Student: What is the target, and which site on it matters here?

Tutor: It is Rpo10, a small subunit of archaeal DNA-directed RNA polymerase. The site is a helical surface with an adjoining loop, rich in charged side chains.

Student: The target sequence is MMIPVRCFSCGRVIASDYIAFVNRINLIRETENREPTPEEIKKIFDDLGVKRYCCRRMILSHVDLMDDVMPFD

The starting antibody Fv is VH: DVQLQESGPSLVKPSQTLSLTCSVTGDSVPSHIHSWIRKFPGNRLEYMGYVNKDGKRYYNPSLKSRISITRDTSKNQYYLDLNSVTTEDTATYYCANYAQAYWGQGTLVTVSA VL: DIVLTQSPATLSVTPGNSVSLSCRASQSVTSVVHWYQQKSHESPRLLIKYADELESGIPSRFSGSGSGTDFTLSINSVETEDFGMYFCQQSMSKPQTFGGGTKLEIK

Folding the sequences together gives this model.
């Protein structure tokens, strides 16, 4: 999946964060056979140092997640 | 509780194929990742590979041309084949499930002429 | 491959004292480090997942910390059943790799 290298809003380099995020999501899917919870998604972002909403929203828009597990409303 | 048990030969000759079976009880396969890990003499652990719930396989590049991991979901079993073994493949072989939360007891396989 | 370096290789301790075991990664693994105990003639036992999450059924004297490249397993008030090998594992990058282990032994 192709994601822009930088966040459109703040300019943070996010491409490697996206890869790491997807790896963390897939680890949960493979080991527990379920989608991650909103709490788990938040922990993954915190672990990666991705704190700003603009970066989180951009990463999430490039991942196939069920709408009911999204941490943003 | 999930239990895993490895079975297969304890002695294999060089150049032959090492074949092991992991039997899983106490849980419904195929909903989980299934891994093979080995421990060499001297306490070095190596992750060999996995098969996931969708049948997708991953093999450690150090073993890629020699390793095959398969499963039979109707029997709650998964299998390791390692081709063209040498004495350096002498190790204790473990299967594991649930992100290595559950491990089998391990089976020592010696490769010797 | 990401190399995990565990130190010390051997740690001697009197029961009742506390210890810390180090695991250092050759590059960042975020918090995707897991800790295992292996006693003689037993299979590995998962203690800590994701650097700091205590696995169900593991005594609370075990704890983990760290992120990035530096990780620590702590055992408060070591008990005689705690002696054995301790391994760290990263699963952030494939292939998953293990540290060389720390032997915890009675002083």
């Amino acid at each position: 999946m192709m994601i822009p290298v930088r966040c459109f809003s703040c300019g943070r380099v996010i491409a490697s964060d996206y890869i790491a995020f997807v790896n963390r999501i897939n680890l949960i899917r493979e080991t527990e056979n379920r989608e991650p919870t909103p709490e788990e998604i938040k922990k993954i972002f915190d672990d990666l140092g991705v704190k700003r909403y603009c970066c989180r929203r951009m990463i999430l828009s490039h991942v196939d997640l069920m709408d009911d597990v999204m941490p943003f409303d | 509780d999930v239990q895993l048990q490895e079975s297969g030969p304890s002695l294999v000759k060089p150049s032959q194929t090492l074949s092991l079976t992991c039997s899983v009880t106490g849980d419904s396969v195929p909903s989980h990742i299934h891994s093979w890990i080995r421990k060499f003499p001297g306490n070095r652990l190596e992750y060999m590979g996995y098969v996931n719930k969708d049948g997708k396989r991953y093999y450690n590049p150090s073993l890629k041309s020699r390793i095959s991991i398969t499963r039979d979901t109707s029997k709650n079993q998964y299998y390791l084949d390692l081709n063209s073994v040498t004495t350096e493949d002498t190790a204790t072989y473990y299967c594991a499930n649930y992100a290595q939360a559950y491990w089998g007891q391990g089976t020592l396989v010696t490769v010797s002429a | 491959d990401i190399v995990l370096t565990q130190s010390p290789a051997t740690l001697s301790v009197t029961p009742g004292n506390s210890v810390s075991l180090s695991c250092r990664a050759s590059q960042s693994v975020t918090s995707v480090v897991h800790w295992y105990q292996q006693k003689s003639h037993e299979s590995p036992r998962l203690l800590i997942k994701y650097a700091d999450e205590l696995e169900s059924g593991i005594p609370s004297r075990f704890s983990g910390s760290g992120s990035g490249t530096d990780f620590t397993l702590s055992i408060n008030s070591v008990e005689t059943e705690d002696f054995g090998m301790y391994f760290c594992q990263q699963s952030m990058s494939k292939p998953q790799t293990f540290g060389g282990g720390t032997k915890l032994e009675i002083k």

How should I read the results?

Tutor: Structures and outcomes alike are computed, not measured, with each effect reflecting how a model rates the interface. Numbering is sequential along each chain. Every trial is compared with the template, the best design so far. For now that is the starting Fv, which has no reliable predicted pose.

Student: The first trial is heavy-chain Ser31His, in CDR-H1. What happens?

Tutor: It ties with the template in silico. A small hydroxyl gives way to an imidazole ring, but neither version docks convincingly, so the template stays.

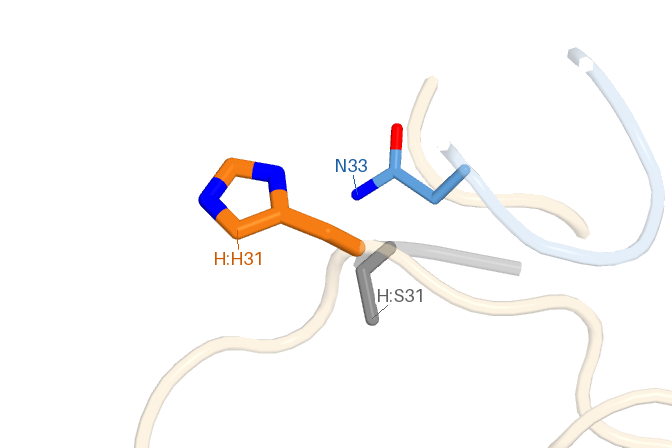
Heavy-chain Ser31His near target Asn33, with the old side chain gray, the new one orange and target residues blue. Here and below, any dashes link polar atoms that lie close in one sampled model; some don't hold up in repeat predictions, and the text doesn't count them.

Student: What about heavy-chain Asn52His in CDR-H2 with light-chain Tyr50Pro in CDR-L2?

Tutor: The pair underperforms in silico. Proline removes an aromatic ring and constrains the backbone, but without a dependable pose, contacts cannot show which mutation is responsible.

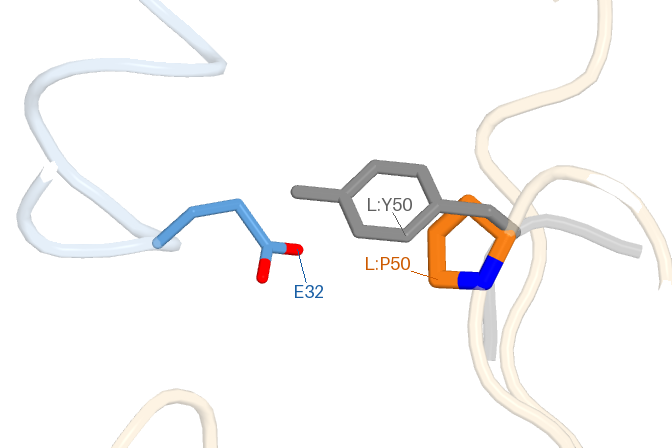
Light-chain Tyr50Pro in an overlay, with target Glu32.

Student: And heavy-chain Ser31Phe?

Tutor: In silico, it makes no real difference. Like histidine, the phenyl ring leaves the placement uncertain, so extra bulk here seems insufficient to anchor the antibody.

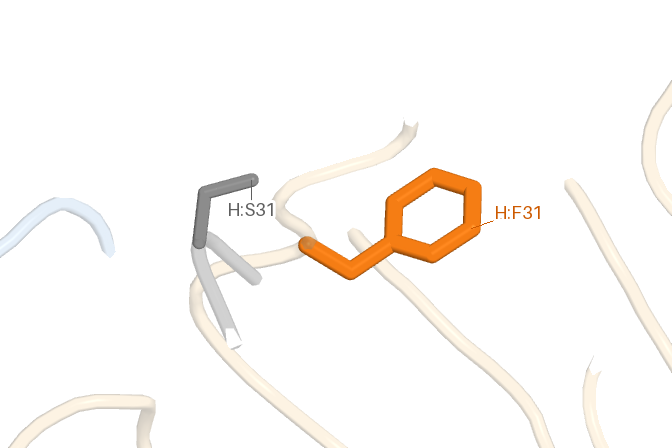
Heavy-chain Ser31Phe in an overlay, with no target residue near enough to draw.

Student: How does light-chain Met92Gly, in CDR-L3, fare?

Tutor: It underperforms in silico. Glycine gives up a long nonpolar side chain and loosens the loop. Either could matter, but there are no trustworthy contacts to compare.

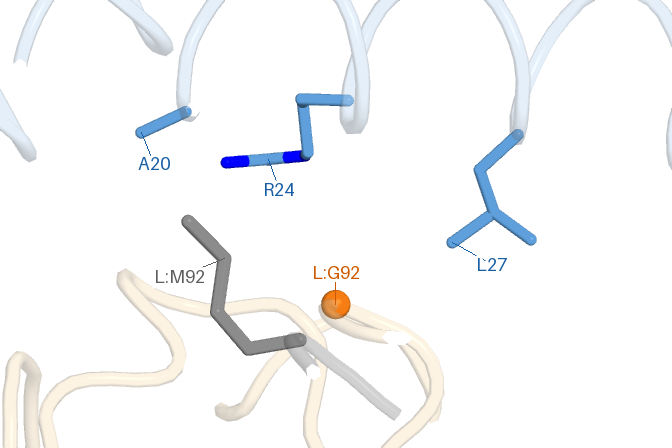
Light-chain Met92Gly with target Ala20, Arg24 and Leu27.

Student: Next come light-chain Thr30Gln in CDR-L1 and Gln96Arg in CDR-L3.

Tutor: Together they outperform the template by a wide margin in silico, and a credible pose appears. Light-chain Gln30 hydrogen-bonds to the target's Arg24 and rests against its Asp47; glutamine reaches farther than threonine, and its amide suits such polar neighbors. Light-chain Arg96 only grazes the target's Leu27 and Thr31. The credit cannot be divided, and both mutations enter the template.

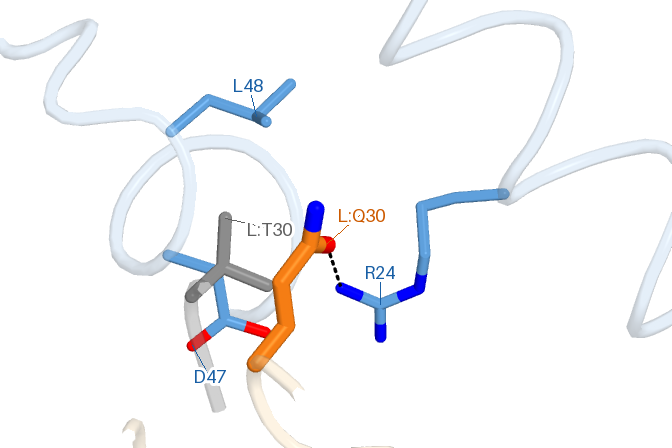
Light-chain Thr30Gln with target Arg24, Asp47 and Leu48.

Student: What does light-chain Glu53Thr do in CDR-L2?

Tutor: This one underperforms in silico. The glutamate forms a salt bridge with the target's Lys43, while lying against its like-charged Glu40. Short, neutral threonine hardly reaches Lys43. The pose moves, and light-chain Lys49 loses its salt bridge to the target's Glu32. The attraction to Lys43 seems worth more than relief from the repulsion.

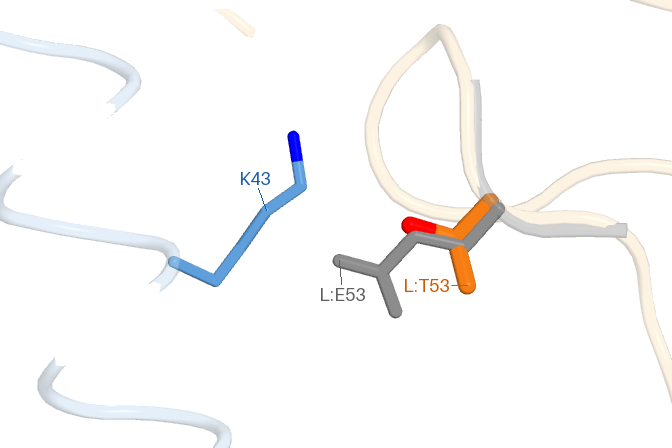
Light-chain Glu53Thr in an overlay, with target Lys43.

Student: Suppose heavy-chain Ile33Val, in CDR-H1, is paired with light-chain Pro95Asn, in CDR-L3.

Tutor: The combination underperforms in silico. Isoleucine lies against the target's Glu30, whereas the smaller valine meets Thr31 and Glu32 in a shifted pose. Light-chain position 95 makes no lasting contact either way. Heavy-chain Tyr50 gains a hydrogen bond to the target's Glu30, but light-chain Val32 leaves the target's Leu27 and the light-chain Lys49 salt bridge breaks. Those losses may outweigh the gain.

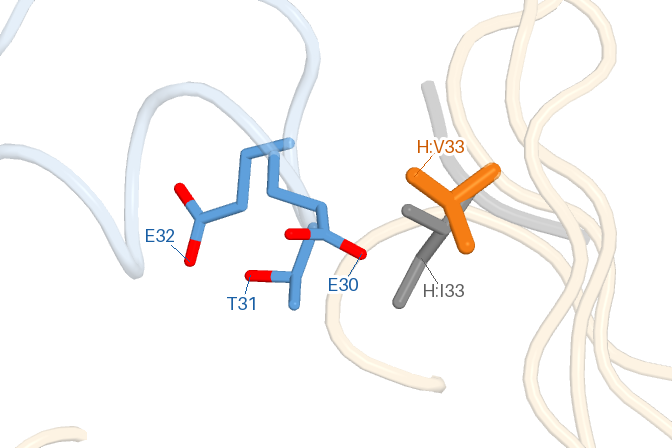
Heavy-chain Ile33Val in an overlay, with target Glu30, Thr31 and Glu32.

Student: And heavy-chain His32Asp, also in CDR-H1?

Tutor: It underperforms badly in silico. Histidine sits against Asn33 in the target's loop; with aspartate, the antibody has no reliable placement. Losing the ring may hurt, as may adding negative charge near the target's Glu30 and Glu32.

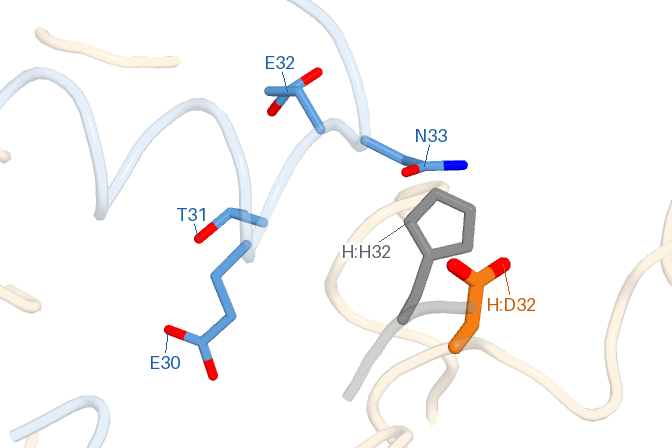
Heavy-chain His32Asp in an overlay, with target Glu30, Thr31, Glu32 and Asn33.

Student: What of heavy-chain Ile33Tyr with light-chain Lys49Arg and Glu53Trp?

Tutor: In silico, the trio underperforms severely, and the pose dissolves. In the template, these residues touch the target's Glu30, Glu32 and Lys43, respectively. Arginine keeps the charge of the framework lysine, but tryptophan cannot form a salt bridge, and all three replacements are bulkier. Crowding is plausible, though no single mutation can be blamed.

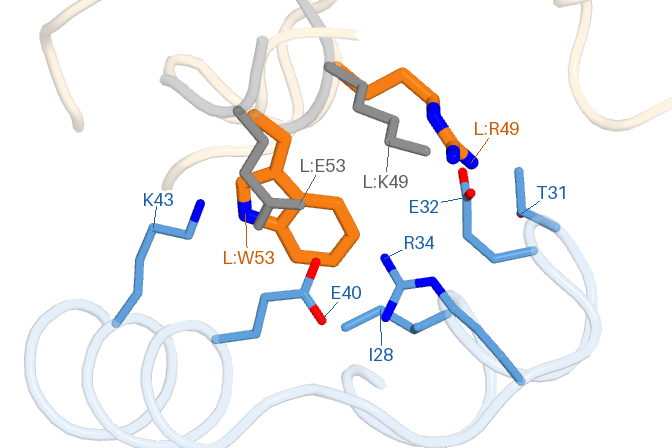
Light-chain Glu53Trp and Lys49Arg in an overlay, with target residues including Glu32, Arg34, Glu40 and Lys43.

Student: How about light-chain Lys94Arg, in CDR-L3?

Tutor: It outperforms the template in silico and is carried forward. Lysine has no persistent contact, while arginine forms a salt bridge with the target's Glu30, probably helped by its longer reach and broad guanidinium group. Elsewhere, heavy-chain Ser31 gains a backbone hydrogen bond with the target's Asn33, heavy-chain Ile33 meets the target's Thr31, and light-chain Tyr50 hydrogen-bonds to the target's Glu32.

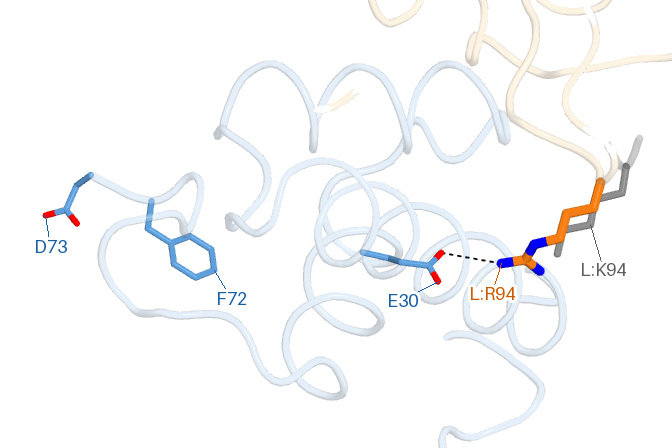
Light-chain Lys94Arg with target Glu30, Phe72 and Asp73.

Student: Now take heavy-chain Ile33Val and His34Trp, both in CDR-H1, with light-chain Met92Leu.

Tutor: The set outperforms the template in silico, so all three are kept. The contacts do not readily explain it. Heavy-chain Val33 gives up isoleucine's packing on the target's Glu30 and Thr31, and position 34 has no stable target contact before or after. Light-chain Leu92 only brushes the target's Arg24, where methionine packs.

The backbone hydrogen bond with the target's Asn33 passes from heavy-chain Ser31 to Pro30. Heavy-chain Tyr98 settles against the target's Glu30, while heavy-chain His32 and Asn52 lose contacts. The loops may be better seated, but no mutation is isolated.

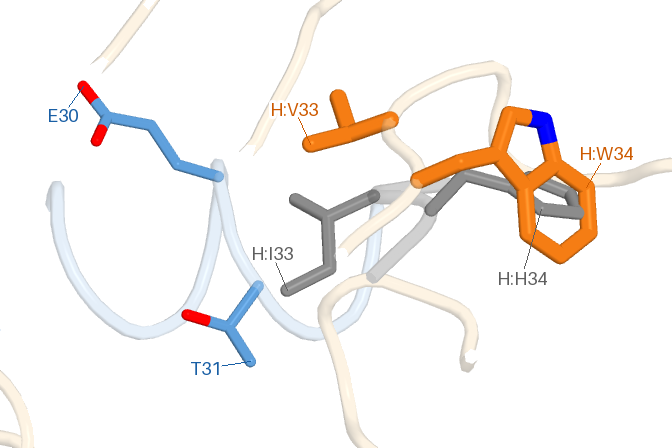
Heavy-chain Ile33Val and His34Trp with target Glu30 and Thr31.

Student: What follows from light-chain Leu92Thr?

Tutor: It underperforms sharply in silico, leaving no convincing pose. Leucine's faint contact with the target's Arg24 hardly accounts for that. Since glycine also does poorly here, a longer nonpolar side chain may help shape CDR-L3.

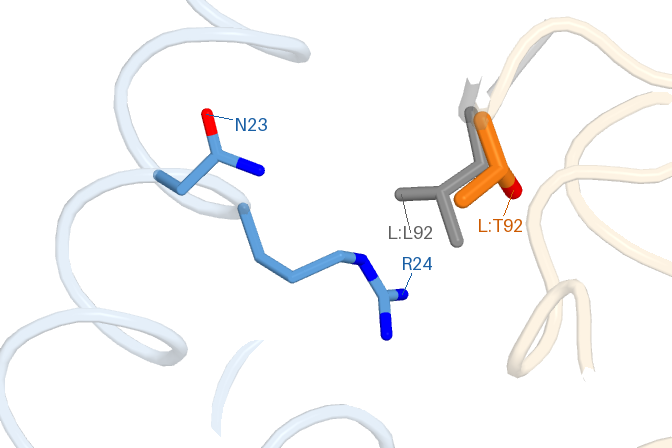
Light-chain Leu92Thr in an overlay, with target Asn23 and Arg24.

Student: And heavy-chain Tyr98Gly, in CDR-H3, with light-chain Leu92Gln and Arg96Gly?

Tutor: That variant underperforms by a large margin in silico and cannot be placed reliably. It loses the tyrosine ring lying against the target's Glu30 and Thr31, along with the side chains that skim the target's Arg24 and Thr31. Lost packing and floppier loops could both contribute.

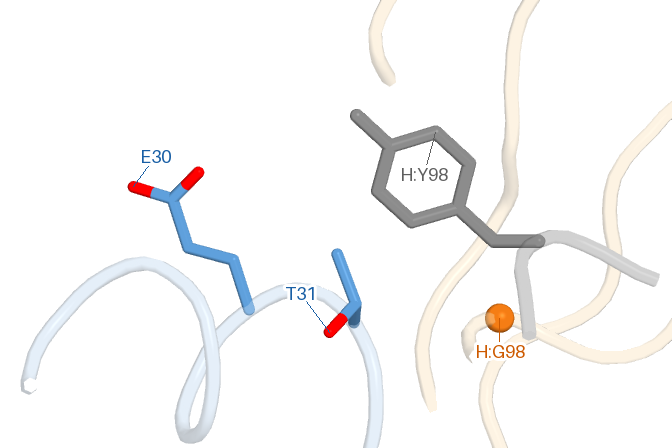
Heavy-chain Tyr98Gly with target Glu30 and Thr31.

Student: What if heavy-chain Ser31Glu accompanies light-chain Glu53Thr?

Tutor: They underperform in silico. Heavy-chain position 31 just brushes the target's Asn33 with either side chain. Threonine again forfeits the salt bridge to the target's Lys43. Light-chain Ser31 also stops packing on that lysine, and light-chain Tyr50 stops packing on the target's Ile28 and Glu32, so the visible damage is on the light-chain side.

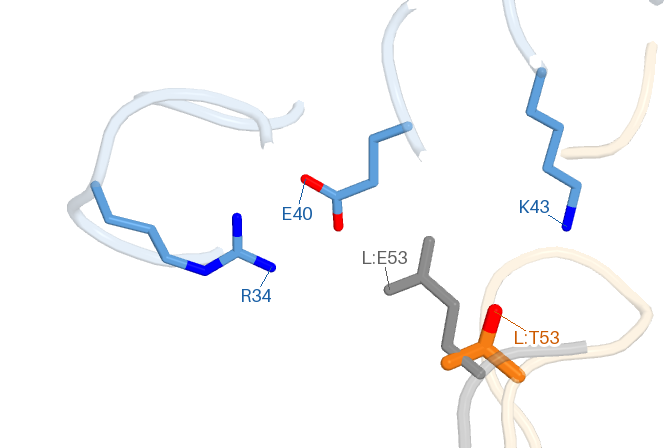
Light-chain Glu53Thr with target Arg34, Glu40 and Lys43.

Student: How do heavy-chain Ser31Asn and light-chain Arg96Ala do?

Tutor: In silico, they underperform heavily. Asparagine, like serine, scarcely meets the target's Asn33, and alanine loses arginine's slight touch on the target's Thr31. Heavy-chain Tyr98 comes away from the target's Glu30, and light-chain Ser31 from its Lys43. Glu30 instead gains a hydrogen bond from heavy-chain Tyr50 and a salt bridge from light-chain Arg94, which the current template no longer holds. Light-chain Arg96 may support the loops indirectly, but the contacts leave so large a drop unexplained.

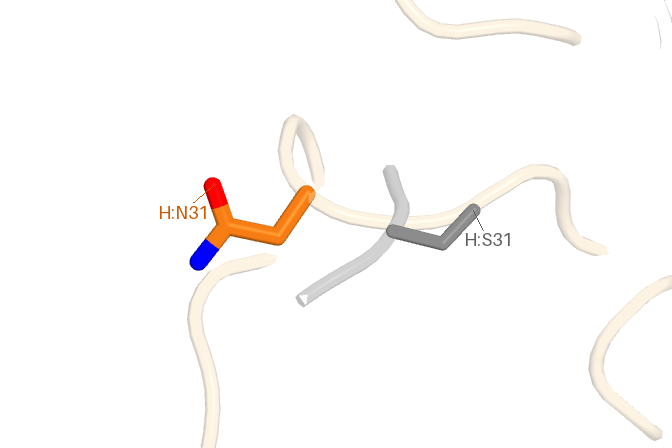
Heavy-chain Ser31Asn in an overlay, with no target residue near enough to draw.

Student: What about light-chain Glu53Thr alone, on this template?

Tutor: It underperforms in silico here too. The salt bridge to the target's Lys43 shrinks to a glancing contact. Light-chain Ser31 and Tyr50 lose their packing on the target's Lys43 and Ile28, respectively. The glutamate seems to help hold its neighbors against the target.

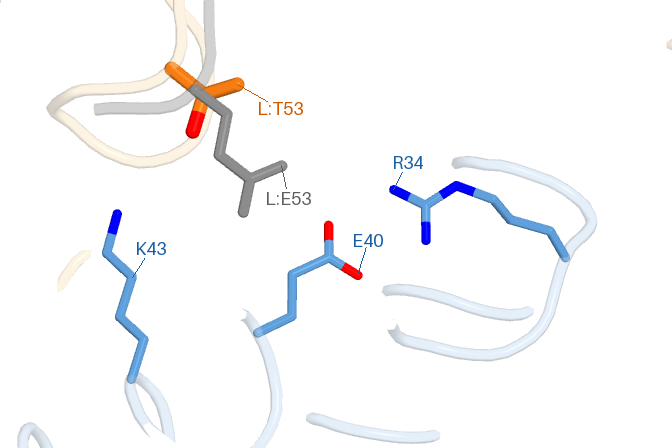
Light-chain Glu53Thr beside target Arg34, Glu40 and Lys43.

Student: Consider heavy-chain Ala99Trp, in CDR-H3, with light-chain Lys49Leu and Tyr50Phe.

Tutor: This trio greatly underperforms in silico, with no dependable pose. Alanine fits against the target's Thr31, where tryptophan may be too large. Leucine cannot keep lysine's salt bridge to the target's Glu32, and phenylalanine lacks the hydroxyl for hydrogen bonding to that same glutamate. Any of these could be responsible.

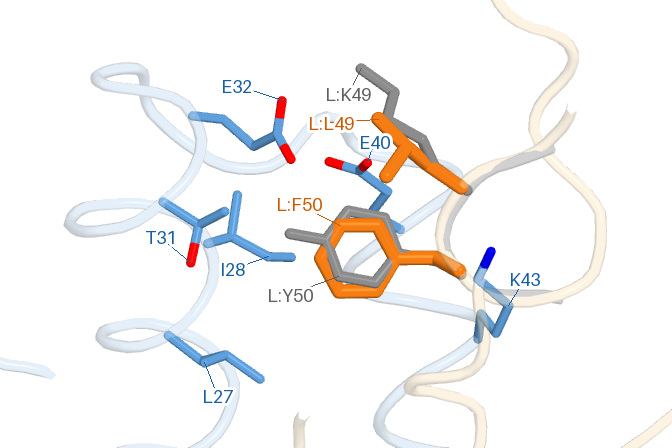
Light-chain Tyr50Phe and Lys49Leu in an overlay, with target residues including Ile28, Glu32 and Lys43.

Student: And heavy-chain Pro30Leu, in CDR-H1, with light-chain Gln30Asn?

Tutor: The pair underperforms steeply in silico, and the placement becomes uncertain. Proline's rigidity may position the backbone for its hydrogen bond with the target's Asn33. Asparagine keeps glutamine's amide but is one carbon shorter, perhaps too short to bond with the target's Arg24 while resting on its Asp47. The two effects cannot be separated.

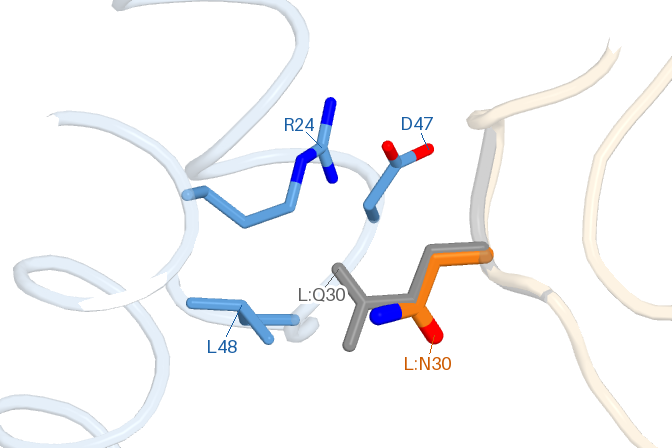
Light-chain Gln30Asn in an overlay, with target Arg24, Asp47 and Leu48.

Student: Which design comes out best overall?

Tutor: The one carrying heavy-chain Ile33Val and His34Trp with light-chain Thr30Gln, Met92Leu, Lys94Arg and Gln96Arg. It far outperforms the start in silico, although its predicted interface is only moderately confident.

Its sequence is VH: DVQLQESGPSLVKPSQTLSLTCSVTGDSVPSHVWSWIRKFPGNRLEYMGYVNKDGKRYYNPSLKSRISITRDTSKNQYYLDLNSVTTEDTATYYCANYAQAYWGQGTLVTVSA VL: DIVLTQSPATLSVTPGNSVSLSCRASQSVQSVVHWYQQKSHESPRLLIKYADELESGIPSRFSGSGSGTDFTLSINSVETEDFGMYFCQQSLSRPRTFGGGTKLEIK

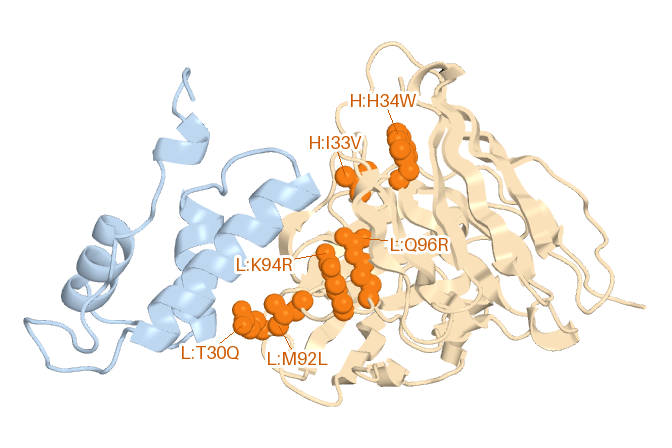
The whole final complex, with the target pale blue, the binder pale orange and side chains that differ from the start as orange spheres.

Student: So what does this target want from a binder?

Tutor: The predictions favor an interface carried mainly by the light chain. In CDR-L1, they favor a long amide at light-chain 30 for the target's Arg24, a small hydrogen-bonding serine at 31 for its Asp47, and a nonpolar valine at 32 against its Leu27. Light-chain Lys49 and Tyr50 offer a positive charge and a hydroxyl to the target's Glu32, with the ring covering its Ile28. Acidic light-chain Asp52 and Glu53 pair with the target's Lys43.

Heavy-chain Pro30 meets the target's Asn33 through a backbone hydrogen bond, while aromatic Tyr98 and small Ala99 cover the target's Glu30 and Thr31. In CDR-L3, the favored choices are leucine at 92 and arginines at 94 and 96, despite few lasting contacts. Several of these preferences rest on grouped mutations or on the modelled pose alone.

The predictions argue most directly against trading light-chain Glu53 for threonine, putting glycine or threonine at light-chain 92, and placing aspartate at heavy-chain 32. More tentatively, they disfavor shortening light-chain Gln30 or Arg96, removing the polar partners of the target's Glu32, and forcing bulky rings into close-packed positions.